# Nanobody variants against a Corynebacterium Fic protein

The target is the cell filamentation protein Fic from Corynebacterium, possibly a single domain of it. The site is a mostly helical surface, rich in hydrophobic side chains, formed by stretches near both ends of the chain.

Target sequence: MGFPSLSGEQLLIIADVFCAEYDVDVADFSALYAAASVTRAQFSGIRVHTPDTVGPALAATIIKLAPLTDRNAEFSEQVLLVYQAYLELFG

Starting binder, a nanobody of 121 residues: EVQLVESGGGLVQPGGSLTLSCAASGFIDILFAMAWYRQAPGKKRELVAGINIVGDTNYADSVKGRFTISRDNAKNSVYLQMNSLRAEDTAVYYCAALALDSRGAGFNTYWGQGTLVTVSS

This is the structural model for those sequences.
């Protein structure tokens, strides 16, 4: 059994909540989906990340790809918190 | 505050079936994921089944093929259909949810009080 990943659709749900609260928008949907794919990343069928490294990697990728019009650092922090709670619930 | 209430527990014979229900109430914006856990006497609480907001499911190996989790978004409810019950399924079953409270800040994990399932001759 692995640990749960986030789909692009799940990350978009978190983004929609954040954007409504902070009055920002998604600037790049491809960046959101690319960031979410970090949680599923595999090489030769082996997951690249562990339960301990996957959250921070997702947060770092969000900062790098900057999918929102603004506040991507704050967004990455909220995503990290939600994803860590999700890992704990499903882990 | 979000509250979870389980129901449907009881006494059942081996091979029998039960349906557990969990209703979430309170000021809820988003139910991101819901899960059933169980804890038998003297054992650690373990994940039984989970379902996320897009409908993906996860099952413990010990219940695959026998238990089915489902959700009704209109009722903010999750169900656990338990078939082919065995003595080792005897436990207190807890509902848990990762949810956004419409009046609070951010996402939190909430737990119900539990419902007892006893599988016995």
């Amino acid at each position: 059994m692995g640990f749960p990943s986030l789909s692009g659709e799940q990350l978009l749900i978190i983004a929609d909540v954040f954007c409504a609260e902070y009055d920002v928008d998604v600037a790049d949907f491809s960046a959101l989906y690319a960031a979410a794919s970090v949680t599923r990343a595999q090489f030769s069928g082996i997951r690249v990340h562990t339960p301990d490294t996957v959250g921070p990697a997702l947060a770092a990728t969000i900062i790098k790809l900057a999918p929102l019009t603004d506040r991507n650092a704050e967004f990455s922090e909220q995503v990290l918190l939600v994803y860590q709670a999700y890992l704990e619930l499903f882990g | 505050e979000v509250q979870l209430v389980e129901s449907g527990g009881g006494l059942v014979q081996p091979g029998g079936s039960l349906t557990l229900s969990c209703a979430a109430s309170g000021f809820i914006d988003i139910l991101f994921a819901m899960a059933w856990y169980r804890q038998a006497p003297g054992k650690k609480r373990e994940l039984v089944a989970g379902i996320n907001i897009v409908g993906d499911t996860n099952y413990a190996d010990s219940v695959k093929g026998r238990f089915t989790i489902s959700r009704d978004n209109a009722k903010n409810s999750v169900y656990l259909q338990m078939n082919s019950l065995r003595a080792e399924d005897t436990a207190v079953y807890y509902c848990a949810a990762l949810a956004l409270d419409s009046r609070g800040a951010g996402f939190n994990t909430y737990w119900g009080q539990g419902t007892l399932v006893t599988v016995s001759s």

All structures and binding effects described here are computed predictions, and none has been measured. Residues are numbered sequentially along each chain, without an antibody numbering scheme. Every substitution is in the binder, and each variant is made from the best design so far and compared with it.

1. The variant has valine in place of Phe32, a CDR1 residue whose ring lies against target Leu6, Gln10, Ile14 and Tyr86. Swapping in valine is predicted to leave a far weaker binder, and the starting design stays. No reliable bound arrangement emerges, probably because valine is too short to bridge these residues as the ring does.

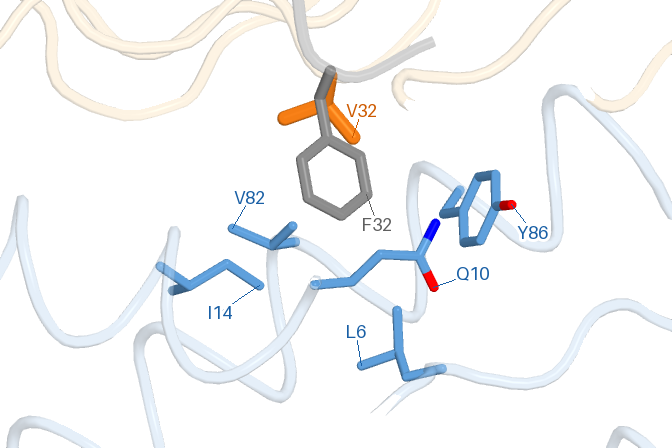
Valine in place of Phe32, with the old side chain in gray, the new one in orange, and target Leu6, Gln10, Ile14, Val82 and Tyr86 in blue. Only one of the repeated predictions is pictured each time, with dashes for its possible hydrogen bonds; the text counts only contacts that most of the models share.

2. Leucine goes in place of Ile53, which rests on target Ile13 from CDR2. The substitution makes modelled binding far worse and is dropped. The binder can no longer be placed with confidence. Since the two side chains match in size, the position of the branch seems to matter.

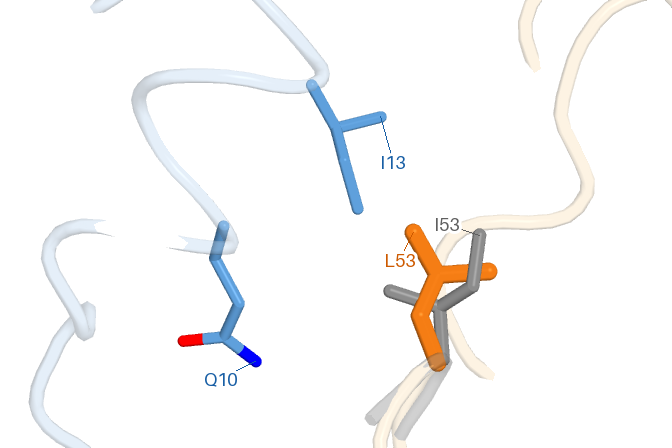
Leucine in place of Ile53, beside target Gln10 and Ile13.

3. Three substitutions come together: leucine in place of Ala35, leucine in place of Ile51 and phenylalanine in place of Asn52. Ala35 meets target Leu89, Ile51 grazes target Phe90, and Asn52 lies against target Tyr86 and hydrogen-bonds to it. If we introduce all three, we can expect much looser binding, so none is kept. The complex is too uncertain to read. Crowding or loss of the hydrogen bond could be responsible, but the effects cannot be separated.

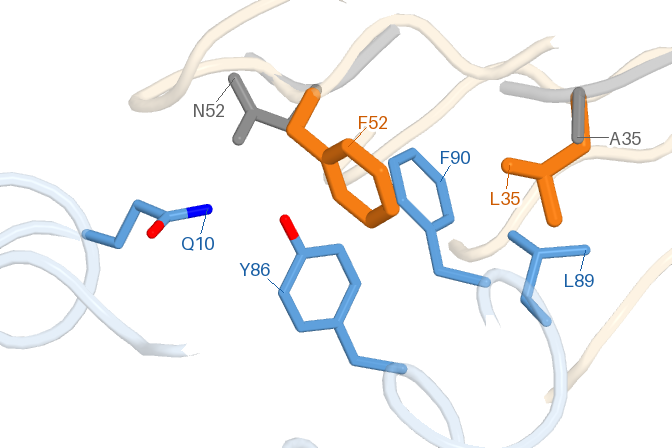
Phenylalanine in place of Asn52 and leucine in place of Ala35, laid onto the earlier design's pose, with target Gln10, Tyr86, Leu89 and Phe90.

4. Valine in place of Ile51 shortens a CDR2 side chain that only brushes target Phe90. Of the two designs, the better predicted binder is the starting one, which stays. Valine keeps the same faint touch, so the contacts do not explain the loss.

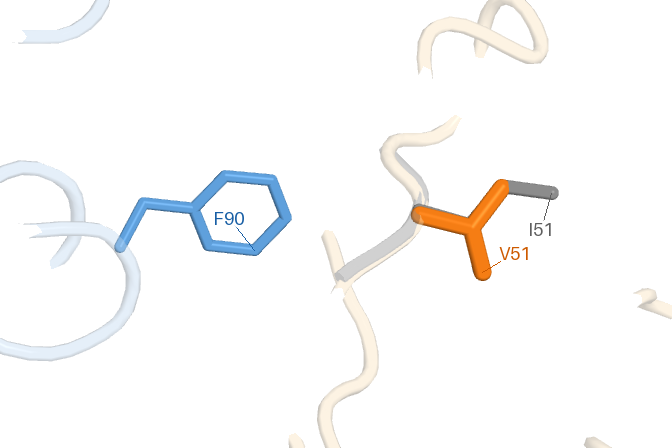
Valine in place of Ile51, with target Phe90.

5. Methionine in place of Ile53 puts a flexible, unbranched chain where isoleucine meets target Ile13. According to the prediction, this makes the binder far worse at holding the target, and it is set aside. No dependable complex results. Taken with the leucine variant, this suggests a need for isoleucine's stiff shape, branched close to the backbone.

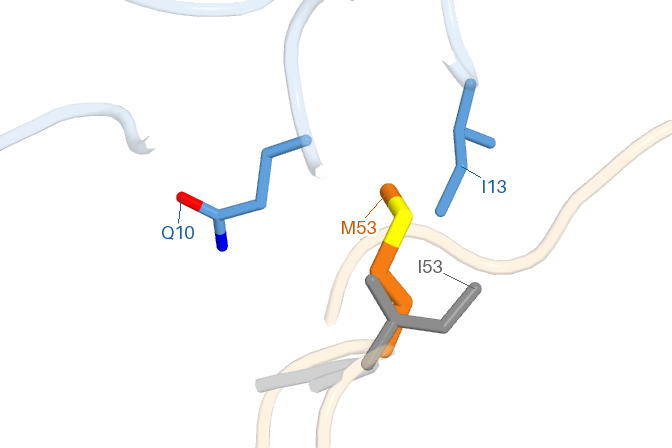
Methionine in place of Ile53, beside target Gln10 and Ile13.

6. Serine goes in place of Gly106, a CDR3 residue with no lasting target contact. With serine present, the nanobody is expected to bind better, and this becomes the best design so far. Ser106 just reaches target Gln78. So light a contact hardly explains the gain, though replacing a flexible glycine may steady the loop.

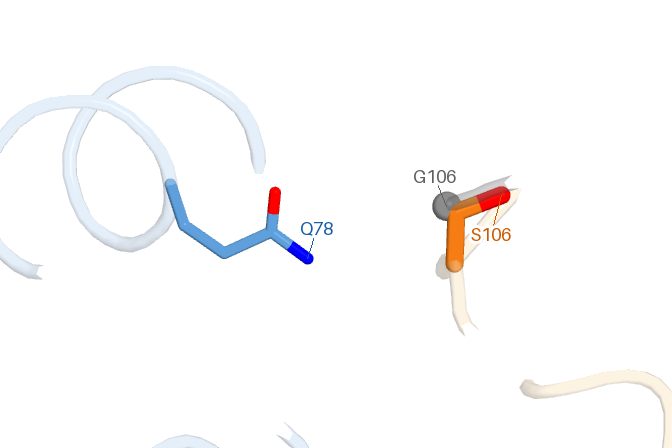
Serine in place of Gly106, with target Gln78.

7. Tyrosine in place of Asn52 exchanges the small amide that hydrogen-bonds to target Tyr86 for a hydroxyl-bearing ring. The swap is predicted to leave a much weaker binder and is not kept. The nanobody has no well-defined position on the target. Tyrosine can also form hydrogen bonds, so its bulk or reach is the likelier problem.

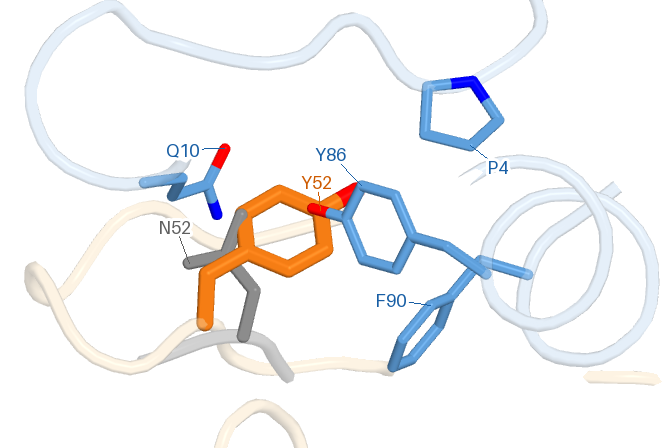
Tyrosine in place of Asn52, with target Pro4, Gln10, Tyr86 and Phe90.

8. This variant has tryptophan in place of Met34, isoleucine in place of Val54 and isoleucine in place of Phe107. Met34 and Val54 only skim target Phe90 and Gln10 respectively, while Phe107 leans on target Val82. Together the substitutions improve computed binding, and all three are carried forward. Trp34 still only skims the target, but Ile54 settles against target Gln10, and Ile107 covers target Leu81 and Val82. Binder Ala35, Leu100 and Ser102 gain contacts with target Phe90, Val82 and Val17 respectively, while binder Ile30 leaves target Ile13. Closer packing is a plausible cause, though no single substitution can be credited.

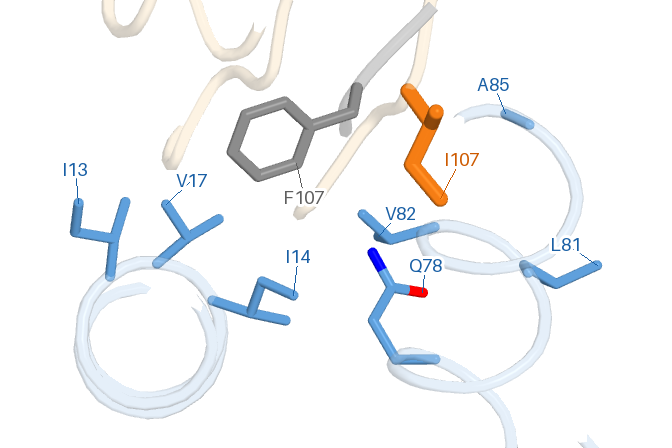
Isoleucine in place of Phe107, among target residues including Gln78, Leu81, Val82 and Ala85.

9. Phenylalanine in place of Asn52 comes with leucine in place of Ile53 and isoleucine in place of Leu98. Asn52 bonds to target Tyr86, Ile53 meets target Ile13, and Leu98 in CDR3 covers target Ala85 and Tyr86. If we make these changes, the prediction is much looser binding, and they are discarded. No trustworthy contacts can be assigned. Leu53 is damaging alone in variant 2, so this says little about position 98.

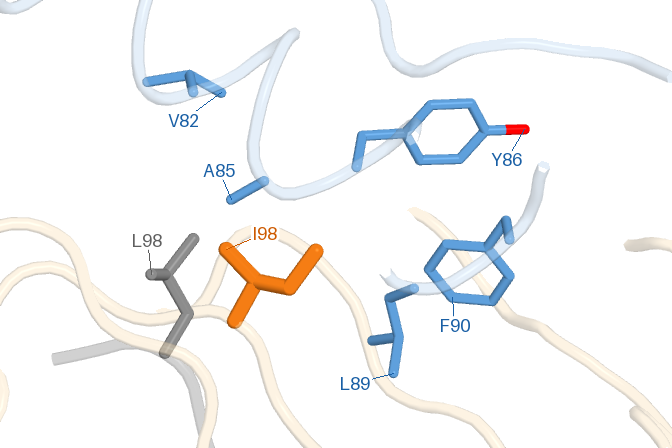
Isoleucine in place of Leu98, with target Val82, Ala85, Tyr86, Leu89 and Phe90.

10. Methionine in place of Trp34 restores the starting residue at a CDR1 position that scarcely reaches target Phe90. Between this variant and the best design so far, neither is clearly the better predicted binder, so Trp34 stays. Methionine grazes target Leu89 and Phe90, and binder Ala35 loses its contact with the latter. The gain in variant 8 therefore probably comes from Ile54, Ile107 or both.

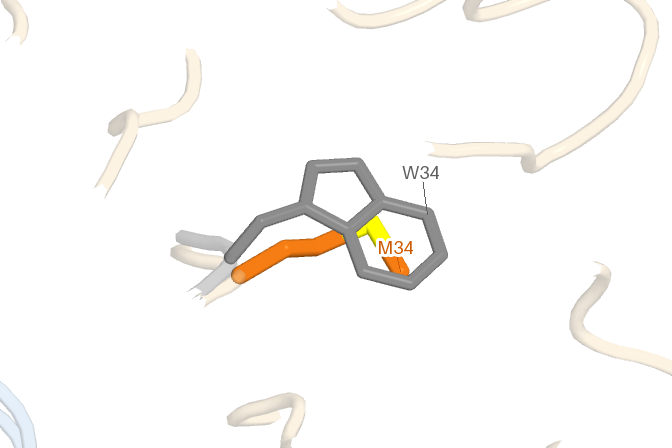
Methionine in place of Trp34, with no target residue near enough to draw.

11. Leucine goes in place of Asn58, a CDR2 residue that now only brushes target Phe90. By the prediction, the binder holds the target about as well as before, and Asn58 remains. Leucine does sit against target Phe90, but binder Leu100 parts from target Val17, so gain and loss may cancel.

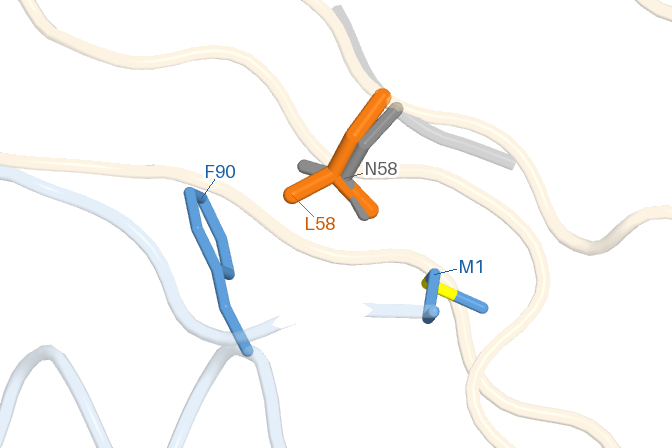
Leucine in place of Asn58, with target Met1 and Phe90.

12. The substitutions are isoleucine in place of Ala33, alanine in place of Ile53 and isoleucine in place of Tyr59. Ala33 fits against target Tyr86 and Phe90, Ile53 meets target Ile13, and Tyr59 has no consistent partner on the target. With these present, the nanobody is expected to bind far worse, and none is retained. Its placement is uncertain. Crowding at position 33 and lost packing at 53 are both plausible, but neither is isolated.

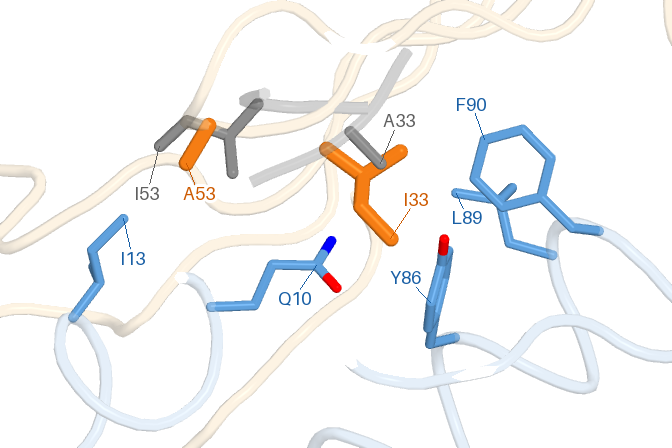
Isoleucine in place of Ala33 and alanine in place of Ile53, with target Gln10, Ile13, Tyr86, Leu89 and Phe90.

13. Glycine in place of Ser102 removes a CDR3 side chain that rests on target Val17. Swapping in glycine is predicted to leave a roughly equal binder, so serine stays. Position 102 loses its contact, binder Phe32 and Leu100 leave target Ile13 and Val17 respectively, and binder Ala105 loses a backbone hydrogen bond to target Gln78. New contacts from binder Ile30 to target Val17 and from binder Arg103 to target Glu21 may compensate.

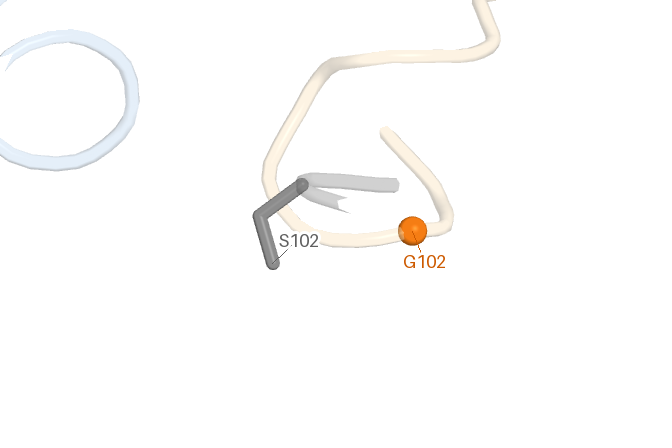
Glycine in place of Ser102, with the old binder laid onto the new pose and no target residue near enough to draw.

14. This variant combines tyrosine in place of Phe32, isoleucine in place of Gly104 and leucine in place of Ile107. Phe32 now touches target Leu6, Gln10, Ile13, Ile14, Val82 and Tyr86. The Gly104 backbone hydrogen-bonds to target Glu21, and Ile107 lies on target Leu81 and Val82. If we introduce the set, modelled binding becomes far looser, and it is dropped. No credible complex emerges. A buried hydroxyl at 32, a strained loop at 104 or altered branching at 107 could each contribute.

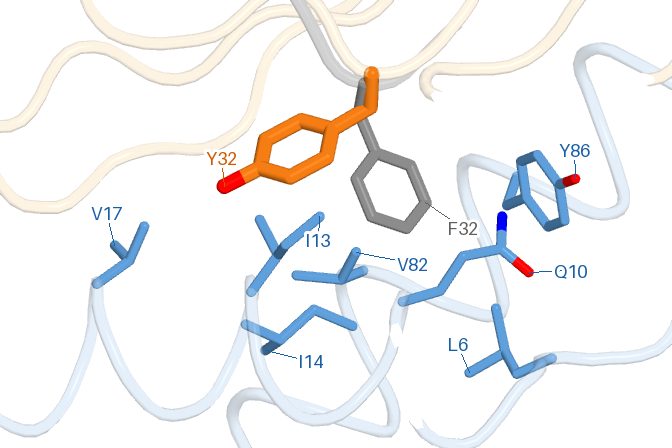
Tyrosine in place of Phe32, laid onto the earlier design's pose, with target Leu6, Gln10, Ile13, Ile14, Val17, Val82 and Tyr86.

15. Alanine in place of Gly50 adds a methyl group where CDR2 lightly touches target Phe90. Of the two, the best design so far is by a wide margin the better predicted binder, and glycine stays. Ala50 presses on target Phe90 and binder Ile30 reaches target Val17, but binder Phe32, Ala35 and Ser102 lose target Ile13, Phe90 and Val17 respectively. The methyl may act as a wedge that shifts the wider interface.

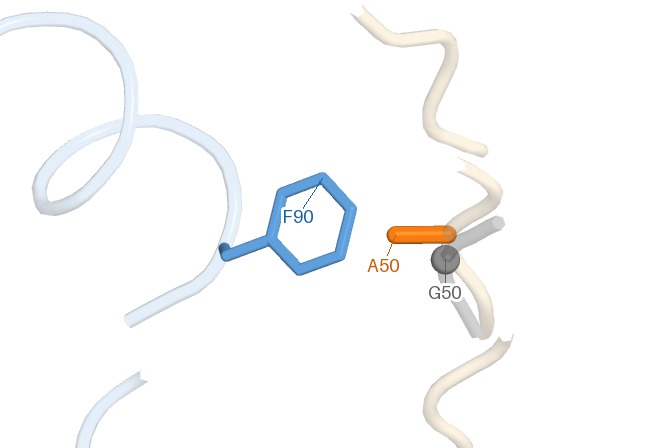
Alanine in place of Gly50, with target Phe90.

16. Phenylalanine goes in place of Asp101, a charged CDR3 residue in glancing contact with target Val17. With the ring present, the nanobody is expected to bind better, and the substitution is carried forward. Phe101 is no more engaged than aspartate. The backbone of binder Gly104 gains a hydrogen bond to target Tyr22, while binder Leu100 and Ser102 leave target Val17. The benefit seems indirect, perhaps arising from a reshaped loop or the removal of a charge.

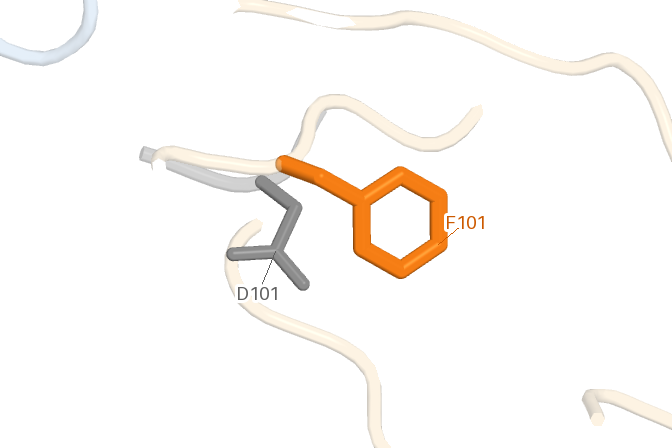
Phenylalanine in place of Asp101, with no target residue near enough to draw.

17. Leucine in place of Phe32 accompanies alanine in place of Ile51 and glutamine in place of Ile54. Phe32 spans both stretches of the site, Ile51 grazes target Phe90, and Ile54 meets target Gln10. According to the prediction, the variant is far worse at holding the target, and it is set aside. Gln54 hydrogen-bonds to target Ser7 and lies against target Glu9 and Gln10, but Leu32 only skims target Ile13 and Val82. Other binder residues gain contacts with target Met1, Ile13 and Ile14 and lose ones with target Tyr22, Val82 and Phe90. Loss of the ring is a likely contributor, as in variant 1, although shortening Ile51 also costs in variant 4.

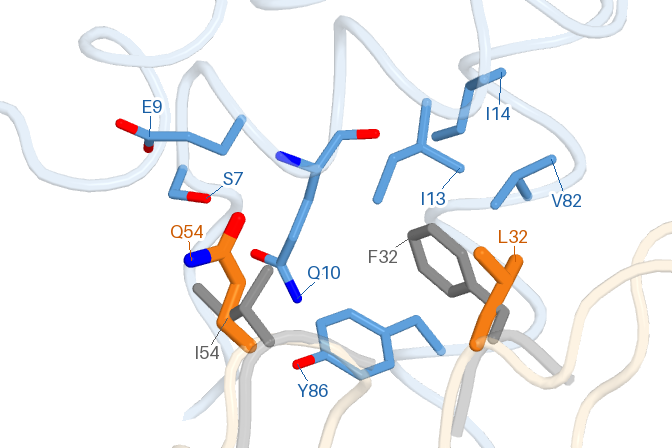
Leucine in place of Phe32 and glutamine in place of Ile54, with target Ser7, Glu9, Gln10, Ile13, Ile14, Val82 and Tyr86.

18. Tryptophan goes in place of Asn52, the CDR2 hydrogen-bond partner of target Tyr86. With tryptophan there, the nanobody is expected to bind far worse, so asparagine stays. Trp52 keeps a hydrogen bond to target Tyr86 and lies against both it and target Gln10. However, binder Phe32 loses target Leu6 and Tyr86, and binder Ala33 also loses that tyrosine. The large ring appears to make its contacts at its neighbors' expense.

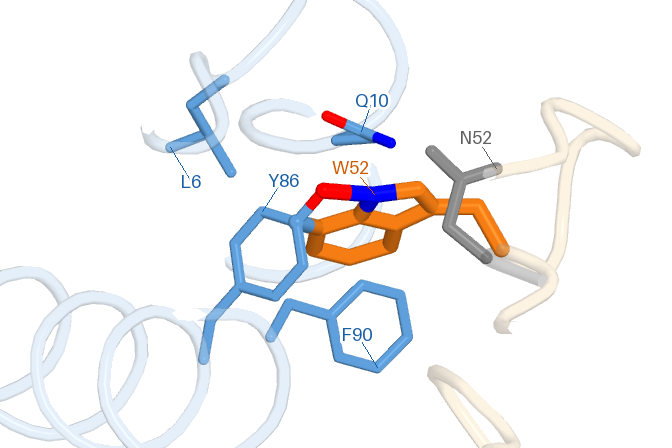
Tryptophan in place of Asn52, with target Leu6, Gln10, Tyr86 and Phe90.

The best design overall is variant 16, which differs from the start by Trp34, Ile54, Phe101, Ser106 and Ile107. It is predicted to bind far better than the starting design, and its interface is modelled with confidence.

Final sequence: EVQLVESGGGLVQPGGSLTLSCAASGFIDILFAWAWYRQAPGKKRELVAGINIIGDTNYADSVKGRFTISRDNAKNSVYLQMNSLRAEDTAVYYCAALALFSRGASINTYWGQGTLVTVSS

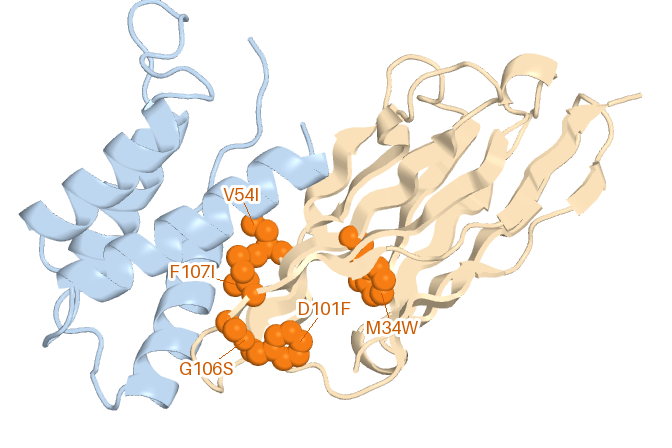
The whole final complex, with the target in pale blue, the binder in pale orange and the side chains that differ from the start as orange spheres.

The predictions favor a closely fitted, largely hydrophobic binder face. Phenylalanine at 32 bridges the two stretches of the site, and a compact asparagine at 52 hydrogen-bonds to target Tyr86. Small residues, Ala33, Ala35 and Gly50, appear to leave room for target Tyr86, Leu89 and Phe90. Binder Leu98 and the framework residues Tyr37 and Leu47 surround the same patch, with Tyr37 bonding to the backbone of target Leu89, though none of these three is varied alone.

Isoleucine is favored at 53, against target Ile13, and at 51 despite little contact there. Isoleucines at 54 and 107, facing target Gln10 and the target's Leu81 and Val82, are supported only as part of a joint change. In CDR3, the predictions prefer phenylalanine to aspartate at 101 and serine to glycine at 106, perhaps because they help position the backbone that bonds to target Glu21, Tyr22 and Gln78. Positions 34, 58 and 102 tolerate the alternatives tried. The changes to avoid, on these predictions, are aliphatic replacements for Phe32, aromatic rings at 52, leucine or methionine at 53, a shorter chain at 51, and even one added methyl group at 50.